A methionine set in a helix, near a phenylalanine and a leucine, marked the binding site on the target, a ParB-like nuclease domain-containing protein from Eubacteriales. All structures and outcomes here were computed, so each verdict reflects a prediction rather than an experiment.

Target sequence: MYPFTLQGAMHFARMGLIEAWIHGFLNGPGHNKAFSDGLKLKRRYYVGPMLVELDKLNRCCGPEPGMIYRVDKDGFEGIVNGMIQALRNGWDMPPLIVNYAQGYCEVNDGNHRHEALKRIGVKAYYVIFWTTDPKDYQDLLLIQKGEKALA

Starting minibinder, 71 residues: MKKKVDKKDVEELERRVKKIKSSDDPEDYDKIYEAFFELIEGTDDEKIKKKLKKLLIKFLEDNPGKFDAPQ

In silico complex, binder last:
Amino acid sequence: MYPFTLQGAMHFARMGLIEAWIHGFLNGPGHNKAFSDGLKLKRRYYVGPMLVELDKLNRCCGPEPGMIYRVDKDGFEGIVNGMIQALRNGWDMPPLIVNYAQGYCEVNDGNHRHEALKRIGVKAYYVIFWTTDPKDYQDLLLIQKGEKALA
Amino acid sequence: MKKKVDKKDVEELERRVKKIKSSDDPEDYDKIYEAFFELIEGTDDEKIKKKLKKLLIKFLEDNPGKFDAPQ
Repeated sequence: MYPFTLQGAMHFARMGLIEAWIHGFLNGPGHNKAFSDGLKLKRRYYVGPMLVELDKLNRCCGPEPGMIYRVDKDGFEGIVNGMIQALRNGWDMPPLIVNYAQGYCEVNDGNHRHEALKRIGVKAYYVIFWTTDPKDYQDLLLIQKGEKALA
Repeated sequence: MKKKVDKKDVEELERRVKKIKSSDDPEDYDKIYEAFFELIEGTDDEKIKKKLKKLLIKFLEDNPGKFDAPQ
């Protein structure tokens, strides 16, 4: 059983080890050591995986004008198209990793995967949220229980 | 009859973790991960469970990139 899938993330979450999963993923197949290092700079709270509408999530990386981390269009398209192919072939895609702050959801890892999902008509996918503020953590717990809507 | 996880099962898994060298086959690492999961799920002993979780965390930390998805 390969651990860096949605099923793997859910197993780690059930064991109380979702933070270890995130760092293993980011330092392995996620290829995002910088984000892993950044998460360790402060105490963070983690909630998920949970199913979230893609329209509630804000990408921060892509070729689009105004994108915080603007990248080459041809490179971005190539990666997205490869991910569409993998999804069509039954890829158990790992959850997106998303910052929650005062109702704003920013995709820190999974910008290509978010776009790939949208292009194939998926409306919602699994997300692991992280946050720093205890008030935002309480919001996430209420959202997970279905007691608060994601804005 | 469900096998009870005991100290010997933990010691055997520790031995497997120490013996795994820089294998180029991700399946070798996946098998060790599966063993961790099975033992953690297979015990109600909180001391054994806590020890297994610590070992799993260290195993992941010591072997970055060894769990790359097969493509």

The binder's second and third helices and terminal loop faced the target's helical His11, Phe12, Met15 and Leu17 and its N-terminal stretch, Met1 to Phe4. Each mutant was made from the current lead, initially the starting design, and all replacements were in the binder.

## Mutant 1

With p.Glu34Ala, p.Lys53Arg and p.Phe67Leu, predicted binding went down sharply. Glu34, Lys53 and Phe67 had hydrogen-bonded to the target backbone at Met1, Met15 and Tyr2, respectively. The mutant could not be placed reliably, and no single replacement could be blamed.

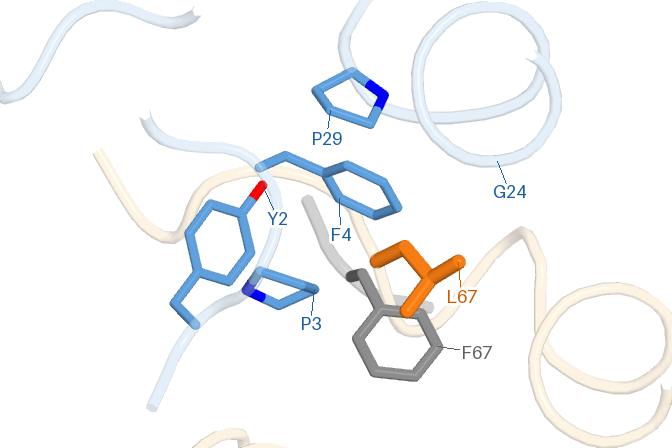
Binder p.Phe67Leu near target Tyr2, Pro3 and Phe4, with the old side chain gray, the new one orange and target residues blue. The close-ups each come from a single predicted structure, whose polar contacts are dashed; the description keeps to bonds found in a majority of the models.

## Mutant 2

The p.Glu34Trp and p.Lys53Asp mutant fell far short of the current lead in predicted binding. Its placement was uncertain. A bulky ring at 34 and a short acid at 53 may each have been unable to keep the bonds to target Met1 and Met15.

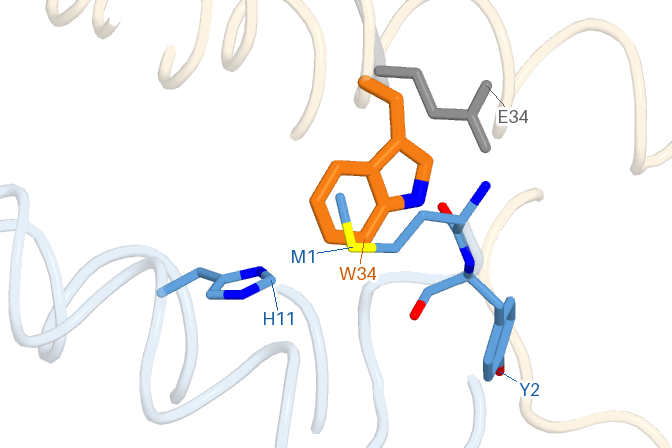
Binder p.Glu34Trp, laid onto the earlier design's pose, near target Met1, Tyr2 and His11.

## Mutant 3

For p.Glu41Lys, the model expected binding to fall. Glu41, on helix 2, had formed a salt bridge with target Arg14. Lysine plausibly turned attraction into repulsion, though no dependable pose emerged to show it.

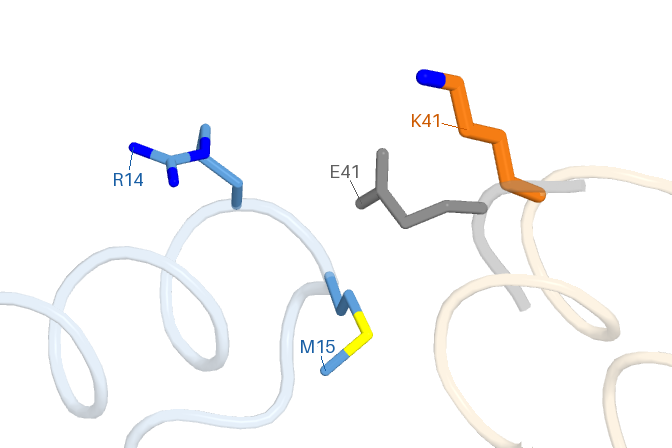
Binder p.Glu41Lys beside target Arg14 and Met15.

## Mutant 4

With p.Ile57Val, predicted binding went up. On helix 3, isoleucine had packed against target Leu17, whereas valine met both Leu17 and Ala20. Binder Tyr33 gained contact with target Tyr2 and a hydrogen bond to His11, while Leu56 took over from Phe37 in touching target Met15. Losing a methyl group may have let the helix seat better. This mutant became the current lead.

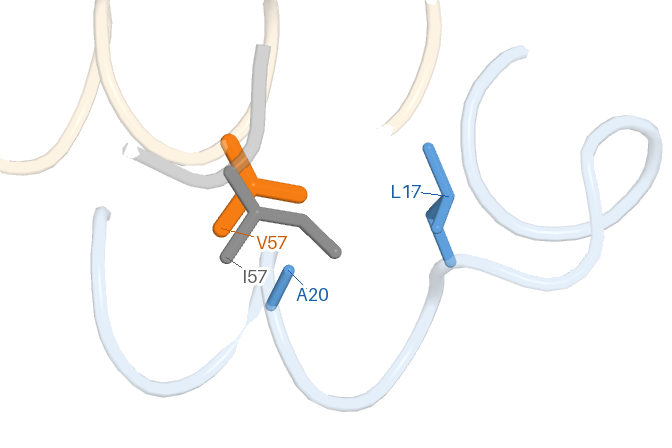
Binder p.Ile57Val beside target Leu17 and Ala20.

## Mutant 5

The mutant with p.Glu41Asp, p.Lys53Glu and p.Asp68Glu badly underperformed the current lead in predicted binding. No reliable pose was found. Glu41 had by now only grazed target Met15, and Asp68 had rested on Tyr2. The charge reversal at 53 was the likeliest suspect, since a carboxylate cannot replace lysine as a hydrogen-bond donor.

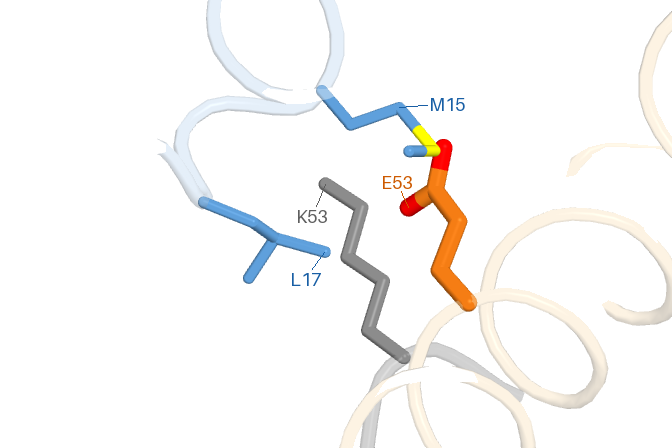
Binder p.Lys53Glu beside target Met15 and Leu17.

## Mutant 6

For p.Tyr33Lys with p.Ala69Met, the model expected binding to fall steeply. Tyr33, on helix 2, had touched target Met1, Tyr2, Pro3 and Phe12 and bonded to His11, while Ala69 had met Pro29. The new pose was uncertain, but a flexible, charged chain seemed a poor substitute for that ring.

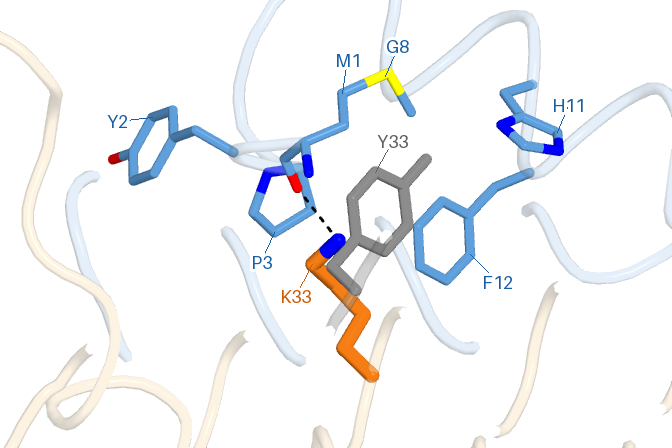
Binder p.Tyr33Lys among target Met1, Tyr2, Pro3, His11 and Phe12.

## Mutant 7

With p.Leu56Phe and p.Asp68Asn, predicted binding dropped a long way. Phe56 kept leucine's contacts with target Phe12 and Met15 and added Leu17, but binder Val57 lost Leu17, suggesting that the ring crowded its neighbour. In the loop, Asn68 only brushed target Tyr2.

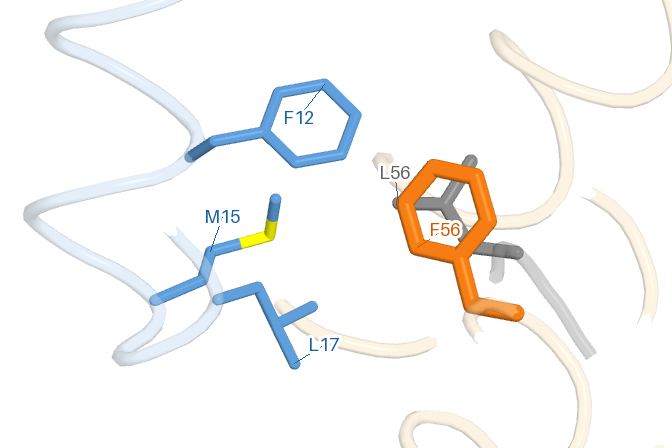
Binder p.Leu56Phe against target Phe12, Met15 and Leu17.

## Mutant 8

The p.Glu34Ile mutant trailed the current lead widely in predicted binding. Isoleucine packed on target Met1 as glutamate had, but binder Tyr33 lost Tyr2 and its bond to His11, and Phe37 lost Met1. A branched, nonpolar side chain may have disturbed the seating of helix 2.

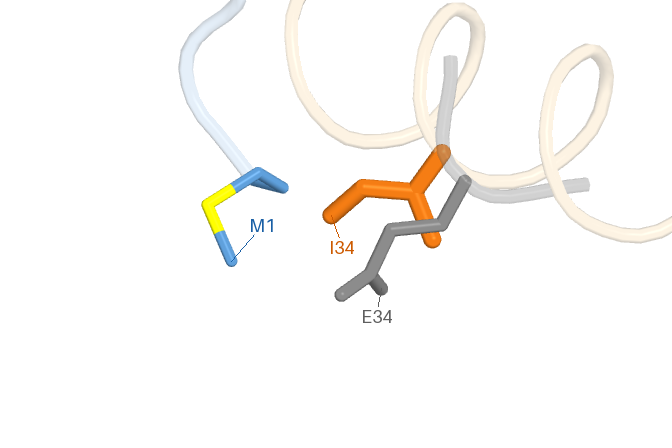
Binder p.Glu34Ile beside target Met1.

## Mutant 9

For p.Glu34Gly, p.Phe37Asn and p.Ile40Val, the model expected binding to fall. Gly34 scarcely reached target Met1, and Val40 lost Met15. Asn37 traded packing on target His11 for a hydrogen bond, which apparently did not offset the thinner packing along helix 2.

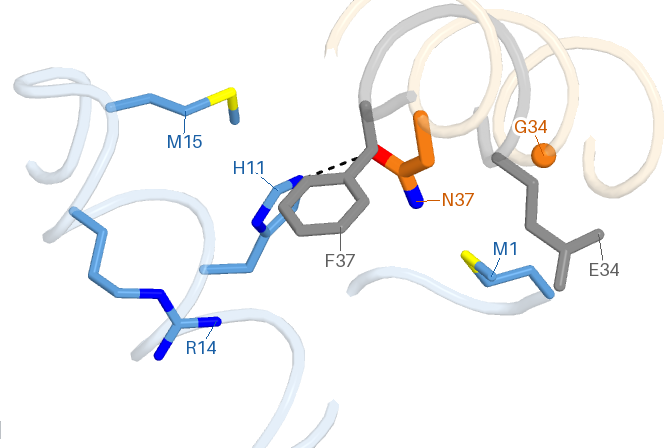
Binder p.Phe37Asn and p.Glu34Gly near target Met1, His11 and Met15.

## Mutant 10

With p.Leu56Phe alone, predicted binding went down sharply. Leucine had fitted against target Phe12 and Met15, whereas phenylalanine left no trustworthy pose. The ring was probably too large, and could by itself account for mutant 7.

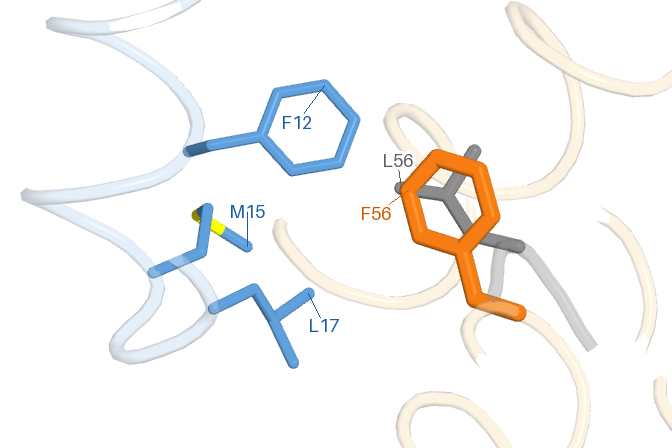
Binder p.Leu56Phe near target Phe12, Met15 and Leu17.

## Mutant 11

The p.Glu34Arg mutant roughly matched the current lead in predicted binding and was not kept. Arginine made only glancing contact with target Met1, and binder Pro70 gained Tyr2. Negative charge thus seemed dispensable at 34. The bond from binder Tyr33 to target His11 vanished here too, so its loss alone was unlikely to explain mutant 8.

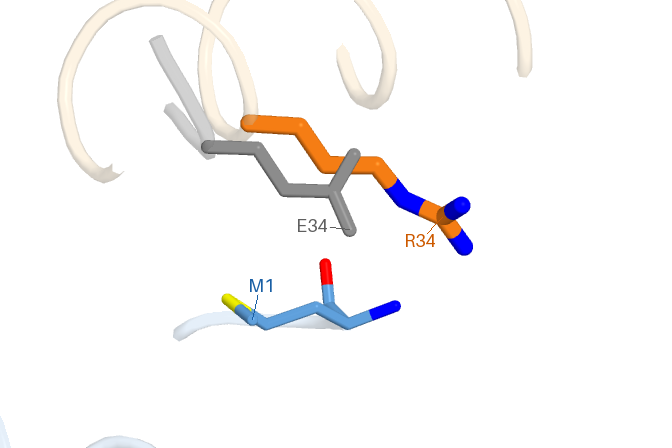
Binder p.Glu34Arg beside target Met1.

## Mutant 12

For p.Tyr33Asn, the model expected a large fall in binding. Asparagine bonded to the backbone of target Met1 and still touched Pro3, but gave up Tyr2, His11 and Phe12. A small polar group apparently could not replace the ring's broad surface.

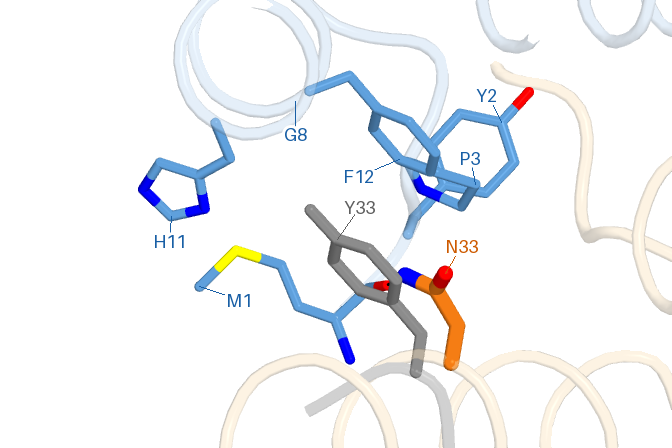
Binder p.Tyr33Asn among target Met1, Tyr2, Pro3, His11 and Phe12.

## Mutant 13

With p.Phe67Leu alone, predicted binding went up. In the terminal loop, leucine kept the packing on target Pro3 and Phe4. Binder Pro70 gained target Tyr2, while Tyr33 lost its bond to His11. Those shifts did not clearly explain the gain, but the result pointed to the other replacements, or their combination with this one, for mutant 1's decline. This became the current lead.

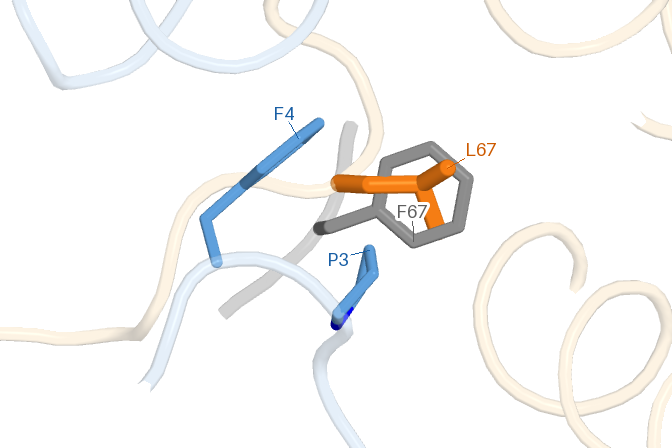
Binder p.Phe67Leu against target Pro3 and Phe4.

## Mutant 14

The p.Lys53Gln and p.Ala69Val mutant underperformed the current lead in predicted binding. Gln53 still packed on target Met15 and Leu17 but lacked lysine's backbone hydrogen bond, while Val69 met Tyr2 as alanine had. The missing bond was a plausible cause, though not an isolated one.

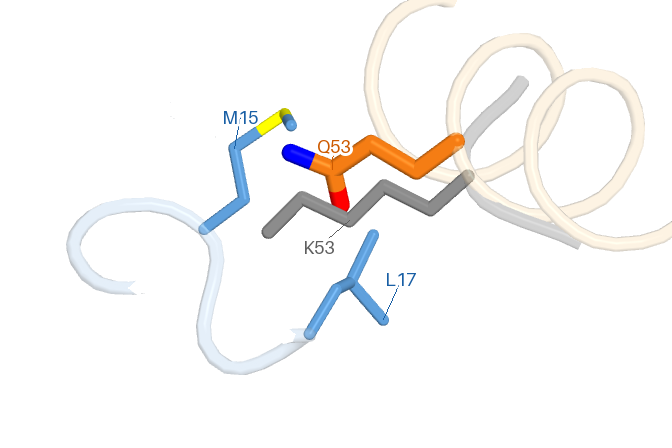
Binder p.Lys53Gln beside target Met15 and Leu17.

## Mutant 15

For p.Val57Ile, the model expected binding to fall steeply. Restoring isoleucine kept target Leu17 but lost Ala20, mirroring mutant 4 and again suggesting a space better suited to valine.

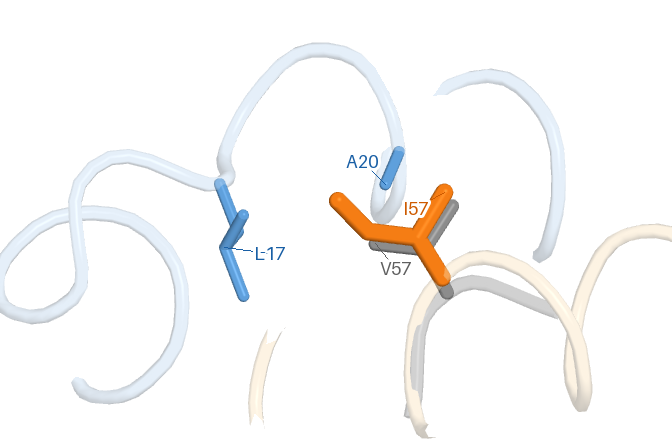
Binder p.Val57Ile beside target Leu17 and Ala20.

## Mutant 16

With p.Asp30Leu, p.Phe37Val and p.Asp68Ala, predicted binding went up. Leu30 gave up a hydrogen bond to target Tyr2 but kept the packing, Val37 retained His11 while releasing Met1, and Ala68 stayed on Pro29. Binder Glu41 gained a hydrogen bond to target His11. Removing acids from beside nonpolar rings may have helped, but the replacements shared the credit, and all entered the current lead.

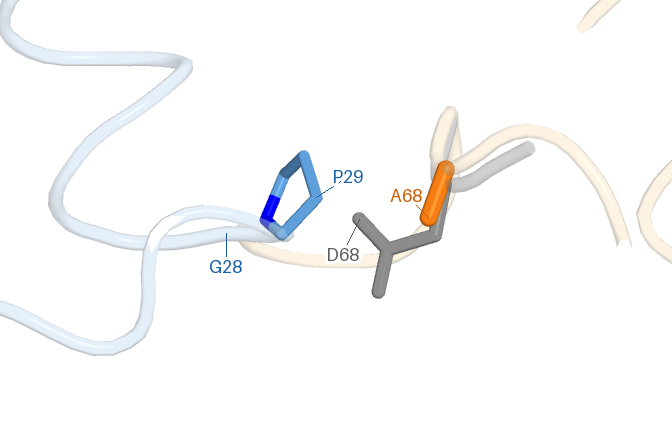
Binder p.Asp68Ala beside target Gly28 and Pro29.

## Mutant 17

The p.Lys53Arg and p.Ala68Val mutant lagged far behind the current lead in predicted binding. Arg53 kept the bond to the backbone of target Met15 but stopped packing against that residue. Val68 still met target Pro29, while binder Pro64 lost Asn27. Either larger side chain could have spoiled the fit.

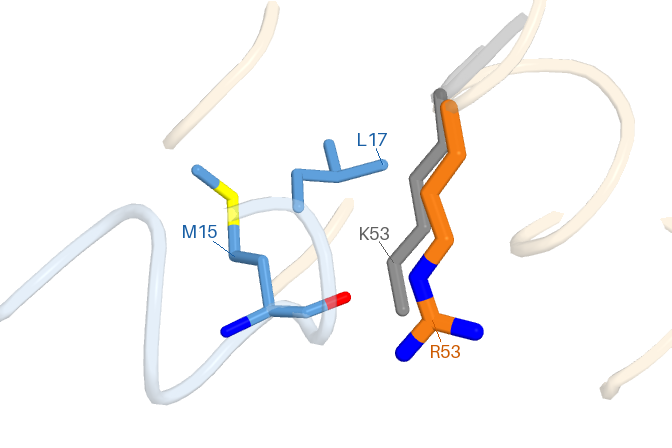
Binder p.Lys53Arg beside target Met15 and Leu17.

## Mutant 18

For p.Glu41Asp with p.Gly65Glu, the model expected binding to rise. The shorter Asp41 kept the bond to target His11, and Glu65, like glycine, only skimmed Asn27 and Gly28. Binder Leu56, Leu60 and Pro64 gained target Met15, Phe4 and Gly24, respectively, while Leu67 lost Phe4. Helix 3 may have settled closer, though neither replacement was tested alone. Both were kept.

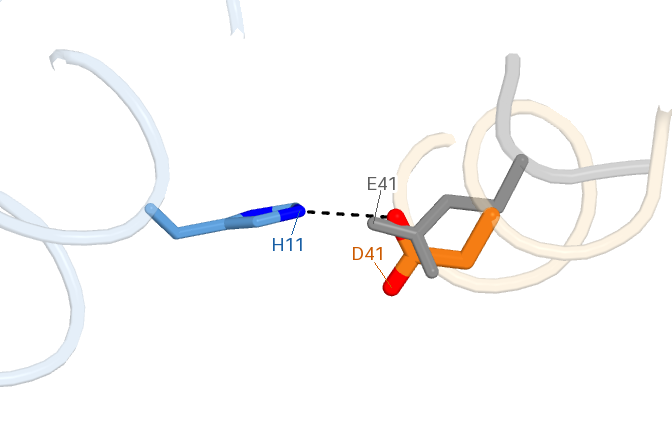
Binder p.Glu41Asp beside target His11.

## What the target favored

Mutant 18 was the best design overall, with a confidently modelled interface and far better predicted binding than the start. It carried p.Asp30Leu, p.Phe37Val, p.Glu41Asp, p.Ile57Val, p.Gly65Glu, p.Phe67Leu and p.Asp68Ala.

Final sequence: MKKKVDKKDVEELERRVKKIKSSDDPEDYLKIYEAFVELIDGTDDEKIKKKLKKLLVKFLEDNPEKLAAPQ

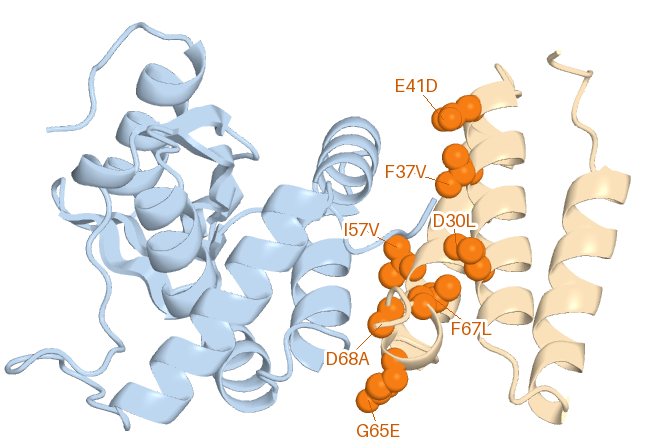
The final complex, with the target pale blue, the binder pale orange and side chains that differ from the start as orange spheres.

The predictions favored a closely fitted, mostly nonpolar binder surface. Its core was the aromatic Tyr33 over target Pro3 and Phe12, Leu56 against Phe12 and Met15, and the small Val57 against Leu17 and Ala20. Binder Ile40 and Leu60 extended that surface but were never replaced on their own. Toward the edge, leucine was preferred to phenylalanine at 67, beside target Pro3, while Leu30, Val37 and Ala68 were favored as a set.

Among polar positions, the predictions favored binder Lys53, which both bonded to and packed on target Met15. Every mutant that replaced it fared worse, although each carried other changes. An acid suited position 41, finally paired with target His11, and position 34 accepted the long, polar glutamate or arginine.

The predictions argued against extra bulk at binder positions 56 and 57, loss of the ring at 33, isoleucine at 34 and lysine at 41.